# Minibinder variants against a LuxR family regulator

The target was a LuxR family transcriptional regulator from Ktedonobacteria.

Target sequence: MNRKKEITKAYKERRASGGVYTITNTQNGKYLLGHAADLNSVRNRFQFAQTTGLVVHPKMKQDWEQQGPQAFKLEILEELEPQPGQNASEFLADLKMLEELWQDKLELQKAY

Starting binder sequence: SEKEIFEGAFDKILSTLRNKFGFPEEVLFNTVESIVAILYNFVKAGLDLSGLKDELREDLRLTKAEVGLSEEKFDKVEDKAVEELKETAKKMQ

All structures and binding outcomes here were predicted by computation, and none was measured in an experiment.

## Helices 3 and 2, facing target Leu92 and Arg45

Trial 1 made E66W in binder helix 3, and with it in place predicted binding fell sharply. Glu66 had rested against target Leu92 and formed a salt bridge with target Lys96. With tryptophan, the binder could not be placed reliably, leaving no new contacts to interpret. The bulky ring may not have fitted, although this trial alone could not separate added size from lost charge. The starting design remained the parent sequence.

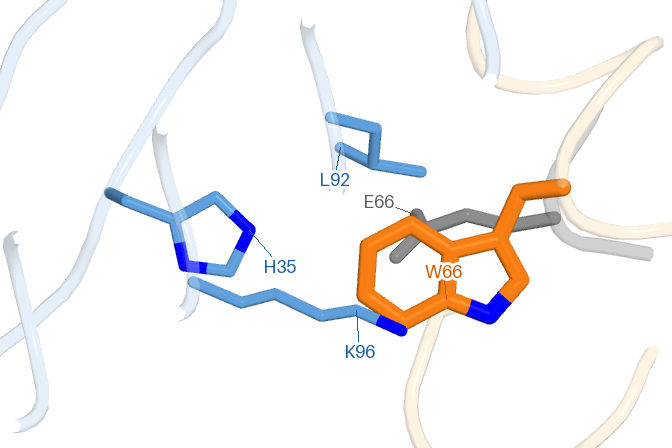
E66W near target His35, Leu92 and Lys96, with the old side chain in gray, the new one in orange and target residues in blue. Throughout, dashed lines are the polar contacts of just the one model drawn; the text counts only contacts that most of the models share.

In trial 2, E33L in helix 2 made predicted binding much stronger. Leucine lay against the same target residues as glutamate had: Arg45, Phe48 and Val56. The likely difference was chemical, since burying a carboxylate beside phenylalanine and valine costs it favorable contact with water, whereas leucine suits such surroundings. Elsewhere, binder Lys3 reached target Leu54 and binder Ser34 gained a hydrogen bond to target Ser41, while binder loop residues Leu47 and Asp48 left target Ile7 and Lys4. E33L joined the parent sequence.

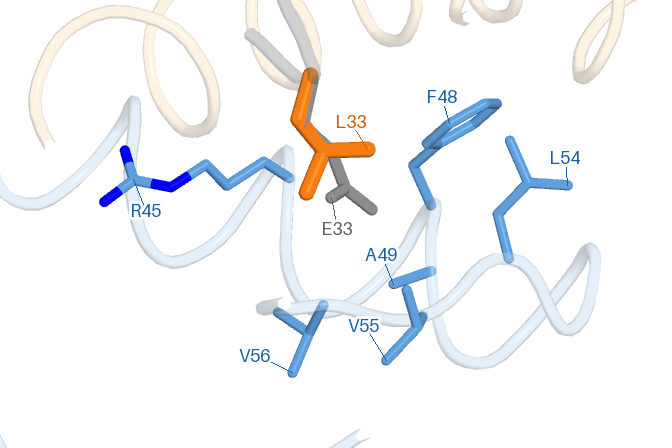
E33L with target Arg45, Phe48, Leu54 and Val56.

Trial 3 introduced N30D in helix 2, after which computed affinity turned out about unchanged. Aspartate kept asparagine's contact with target Arg45 and added a salt bridge to it. Such a pair can give little net benefit when both charges are already well solvated by water, which may have applied here. Asn30 stayed in the binder.

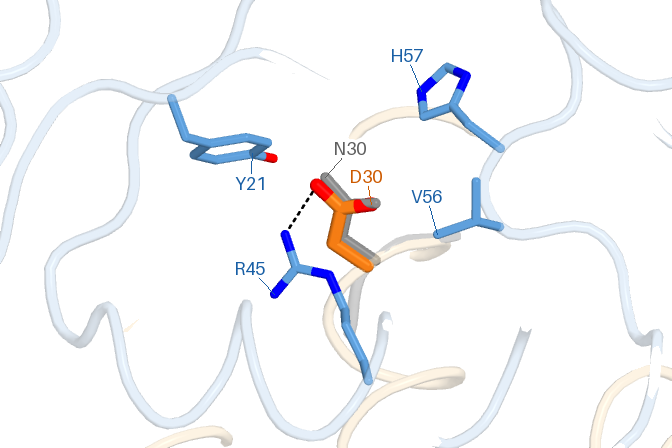
N30D with target Tyr21, Arg45, Val56 and His57.

## The surface around target Phe48 and its flanks

With F6L in place in trial 4, predicted binding rose. In helix 1, binder Phe6 had contacted only target Phe48, while leucine also met target Thr52 and Leu54. The smaller, branched side chain apparently fitted this patch better than a flat ring. The gain came despite the loss of the hydrogen bond between binder Ser34 and target Ser41. The parent sequence now carried E33L and F6L.

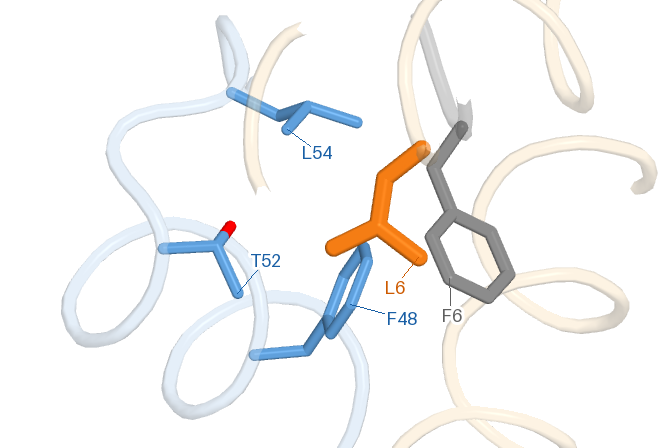
F6L with target Phe48, Thr52 and Leu54.

In trial 5, E66T made modelled binding essentially no different. In this parent, binder Glu66 leaned on target Leu92 without the earlier salt bridge, and threonine merely grazed that leucine. Glutamate thus seemed dispensable, pointing to bulk as the trouble with tryptophan. The mutation was not kept.

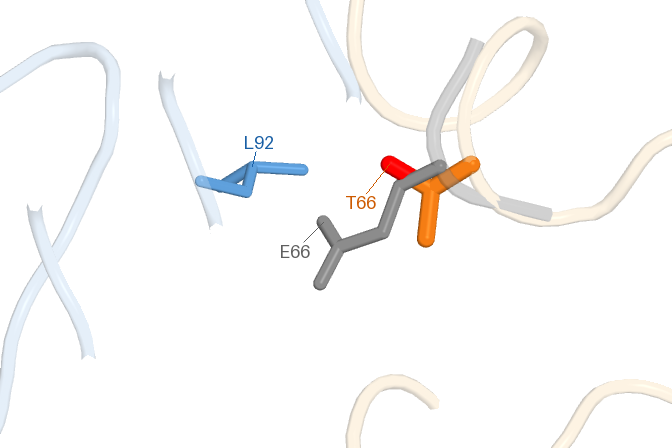
E66T beside target Leu92.

Predicted affinity following S34Q, in trial 6, turned out much the same. Binder Ser34, in helix 2, had touched target Arg45 and formed a hydrogen bond with it. Glutamine preserved the contact but lost the bond, suggesting that this bond contributed little. The parent sequence was retained.

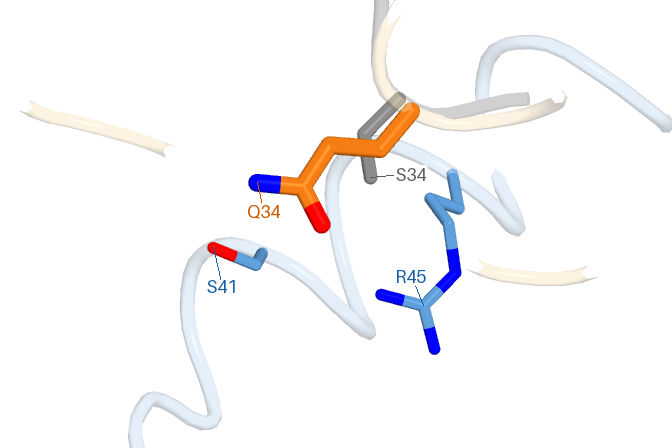
S34Q with target Ser41 and Arg45.

With L6K in place in trial 7, predicted binding fell steeply. Binder Leu6 had nestled against target Phe48, Thr52 and Leu54, but the lysine variant gave no dependable bound arrangement. A charge was probably costly on this largely nonpolar patch, which had accommodated both phenylalanine and leucine. The binder kept Leu6.

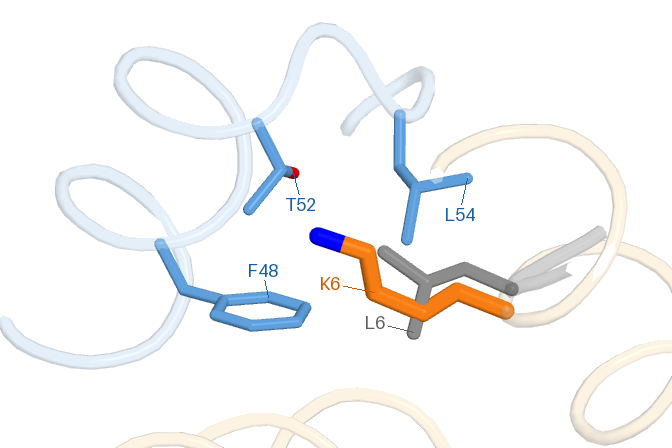
L6K with target Phe48, Thr52 and Leu54.

## The target loop from Gly53 to His57, and target Lys12

In trial 8, F29E in helix 2 made computed binding much weaker. Binder Phe29 had spanned target Val55, Val56, His57 and Pro58, whereas glutamate reached only Pro58. The binder also shifted: its Lys3 lost target Leu54, and its Leu6 lost target Thr52 and Leu54. New contacts from binder Leu47 to target Ile7, Thr8 and Tyr11 did not compensate. The broad aromatic ring probably helped hold the whole binder in position, and it was retained.

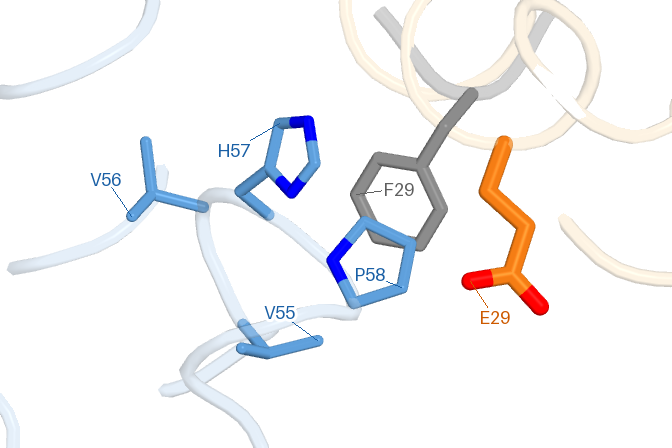
F29E with target Val55, Val56, His57 and Pro58.

Trial 9 made E55D in helix 3, and predicted affinity turned out about unchanged. Binder Glu55 had only brushed target Lys12, and the shorter aspartate had no consistent partner on the target. There was apparently little to lose, and the parent sequence stood.

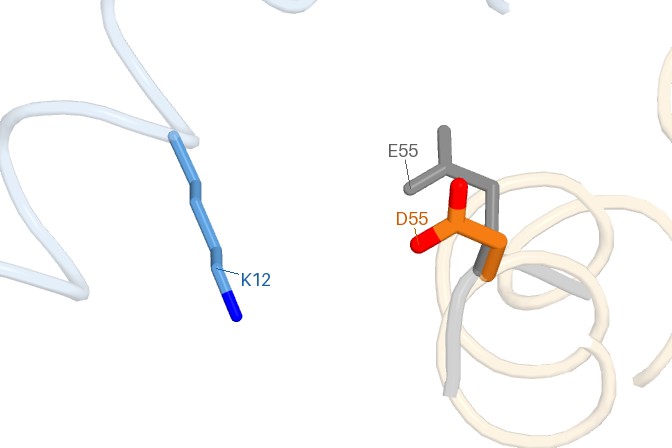
E55D beside target Lys12.

With K3D in place in trial 10, modelled binding dropped sharply. Binder Lys3, in helix 1, had lain along target Gly53 and Leu54, while aspartate only skimmed target Thr52. The binder moved, so that its Phe10 met target Leu54 in place of its Leu6, and its Asp59 approached the similarly charged target Asp38. Lysine had shown no salt bridge here, so its value may have lain in its long hydrocarbon stem, although an effect of the charge reversal could not be excluded. The mutation was discarded.

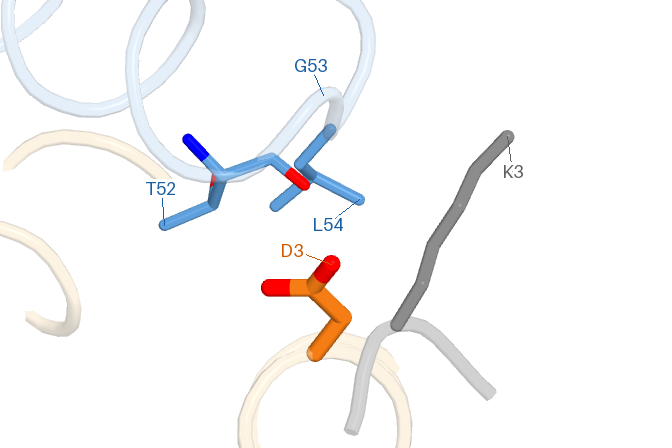
K3D with target Thr52, Gly53 and Leu54.

## Helix 3, between target Ala37 and Leu92

In trial 11, L62Y made predicted binding stronger. In the parent, binder Leu62 had contacted only target Ala37, while tyrosine extended to target Ala88 and Phe91 as well. The larger ring plausibly covered nonpolar surface that leucine had left open. Alongside this, binder Arg61 came against target Asp38 and binder Ser34 regained its hydrogen bond to target Ser41, though binder Asp59 now sat near the negative charge of target Asp38. L62Y joined E33L and F6L in the parent sequence.

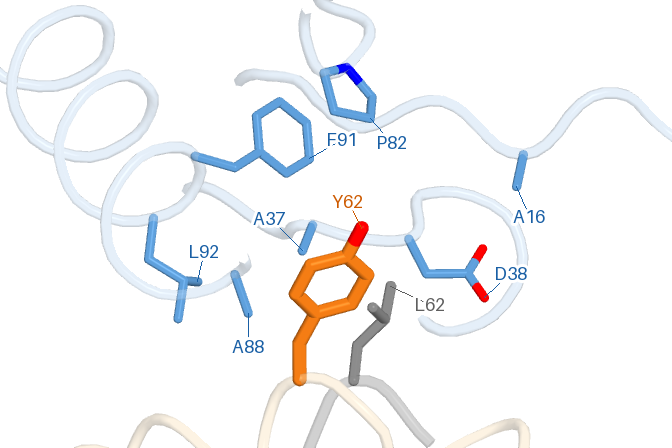
L62Y with target Ala37, Asp38, Ala88, Phe91 and Leu92.

Trial 12 tried E66T on this new parent, and computed affinity turned out about the same. As before, glutamate's contact with target Leu92 dwindled to a light touch with threonine. Having Tyr62 a helical turn away in the binder did not appear to make the position more important. The mutation was left out.

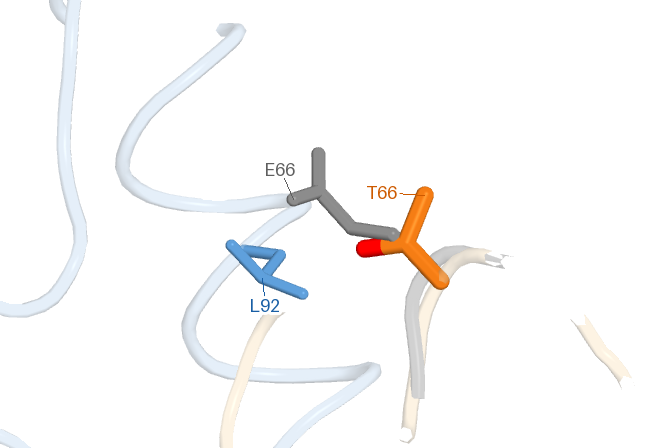
E66T beside target Leu92.

With R61K in place in trial 13, predicted binding stayed roughly level. Binder Arg61 had rested on target Asp38 and formed a salt bridge with it, while lysine, despite the same charge, made no lasting target contact. As in trial 3, a visible ion pair seemed to be worth little. The binder kept Arg61.

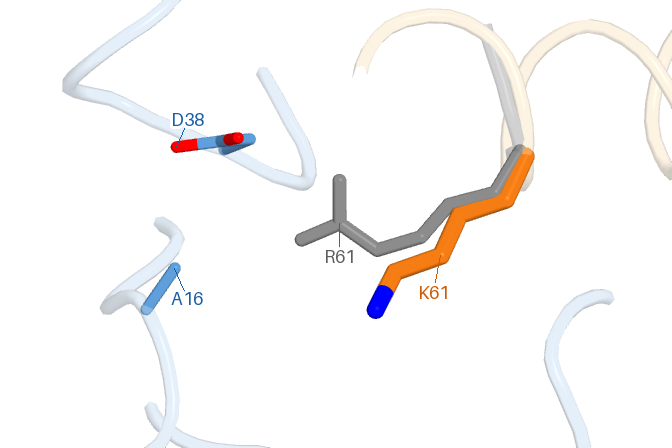
R61K with target Ala16 and Asp38.

In trial 14, D59L made no appreciable difference to modelled binding. Binder Asp59 had formed a hydrogen bond with target Ser41 while lying close to target Asp38. Leucine removed the like-charge pairing but scarcely reached Ser41, and packing was also lost between binder Ser34 and target Arg45 and between binder Arg61 and target Asp38. The relief and the losses may have cancelled, or all may have been small. The parent sequence was unchanged.

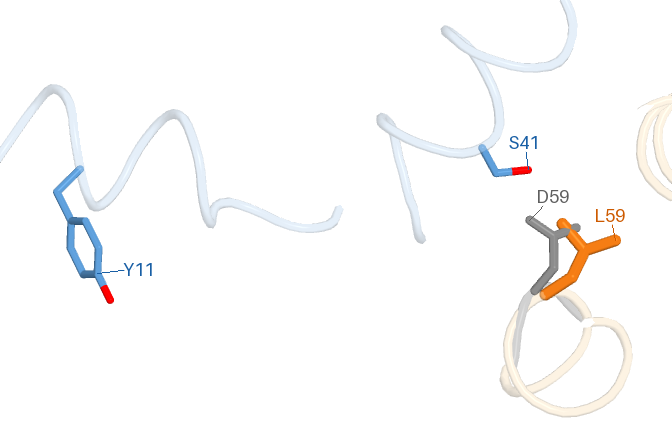
D59L with target Tyr11 and Ser41.

Predicted affinity following E66A, in trial 15, turned out about unchanged. Alanine retained only a trace of glutamate's contact with target Leu92. Together with the threonine variants, this suggested that binder position 66 needed little side chain but could not accommodate one as large as tryptophan. E66A was not carried forward.

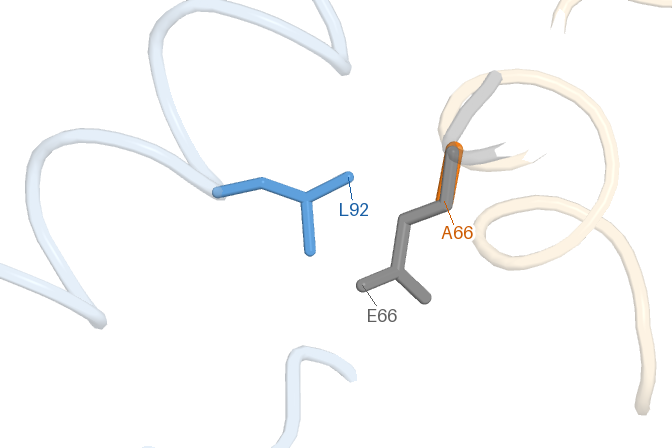
E66A beside target Leu92.

## Along helix 2, near target Arg45 and Lys4

With N30D in place in trial 16, now on the parent containing Leu6 and Tyr62, computed binding stayed about level. Aspartate again added a salt bridge to the existing contact with target Arg45. The same outcome in a second background strengthened the inference that this bridge offered little, and the binder kept Asn30.

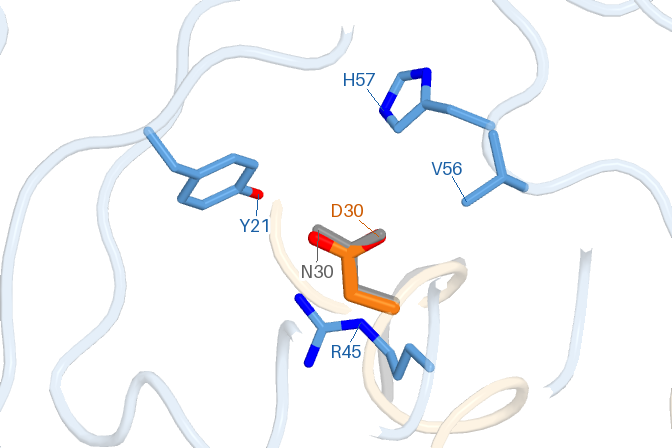
N30D with target Tyr21, Arg45, Val56 and His57.

In trial 17, A45G left predicted binding much as it was. Binder Ala45, in helix 2, had no persistent target contact, and glycine came only marginally within reach of target Lys4. Glycine tends to destabilize helices, but no clear penalty appeared at this peripheral site. The mutation was not adopted.

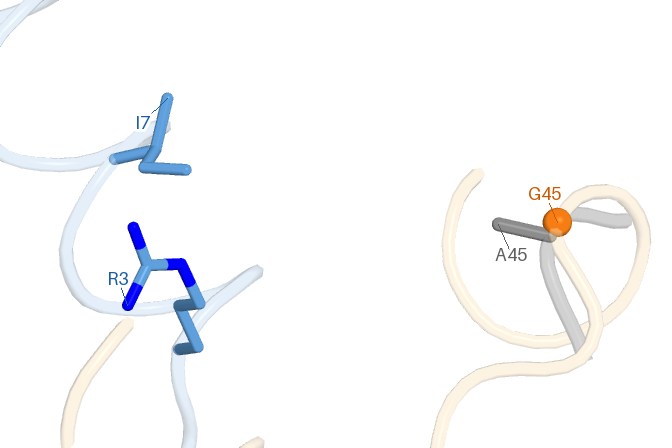
A45G with target Arg3 and Ile7.

## The interface as a whole

The best design combined F6L, E33L and L62Y, and it was predicted to bind much more strongly than the starting design.

Final binder sequence: SEKEILEGAFDKILSTLRNKFGFPEEVLFNTVLSIVAILYNFVKAGLDLSGLKDELREDLRYTKAEVGLSEEKFDKVEDKAVEELKETAKKMQ

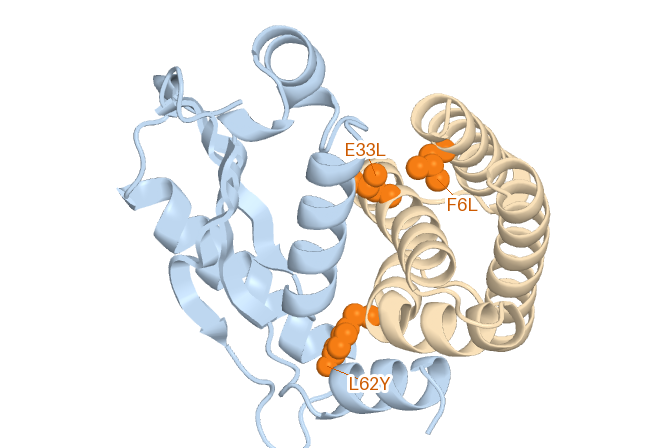
The whole final complex, with the target in pale blue, the binder in pale orange and the side chains that differ from the start as orange spheres.

The predictions favored well-fitted nonpolar side chains over target Phe48 and the neighboring loop. On the binder, that meant leucine at positions 6 and 33, phenylalanine at 29 across target Val55 to Pro58, and the long side chain of lysine at 3 along target Gly53 and Leu54. At a second patch, formed by target Ala37, Ala88 and Phe91, they favored tyrosine at binder position 62. The preferred size depended on the site, since leucine outperformed a ring at 6 and a ring outperformed leucine at 62. Binder Val36, Ala37 and Tyr40 also covered target Phe48, but were never varied.

The predictions disfavored lysine at binder position 6, acidic residues at 3, 29 and 33, and the bulk of tryptophan at 66. They were largely indifferent to the mutations tried at 30, 34, 45, 55, 59 and 61, and to small residues at 66, even when a salt bridge or hydrogen bond came or went. Overall, they favored covering this target's nonpolar patches closely and avoiding buried charges on them.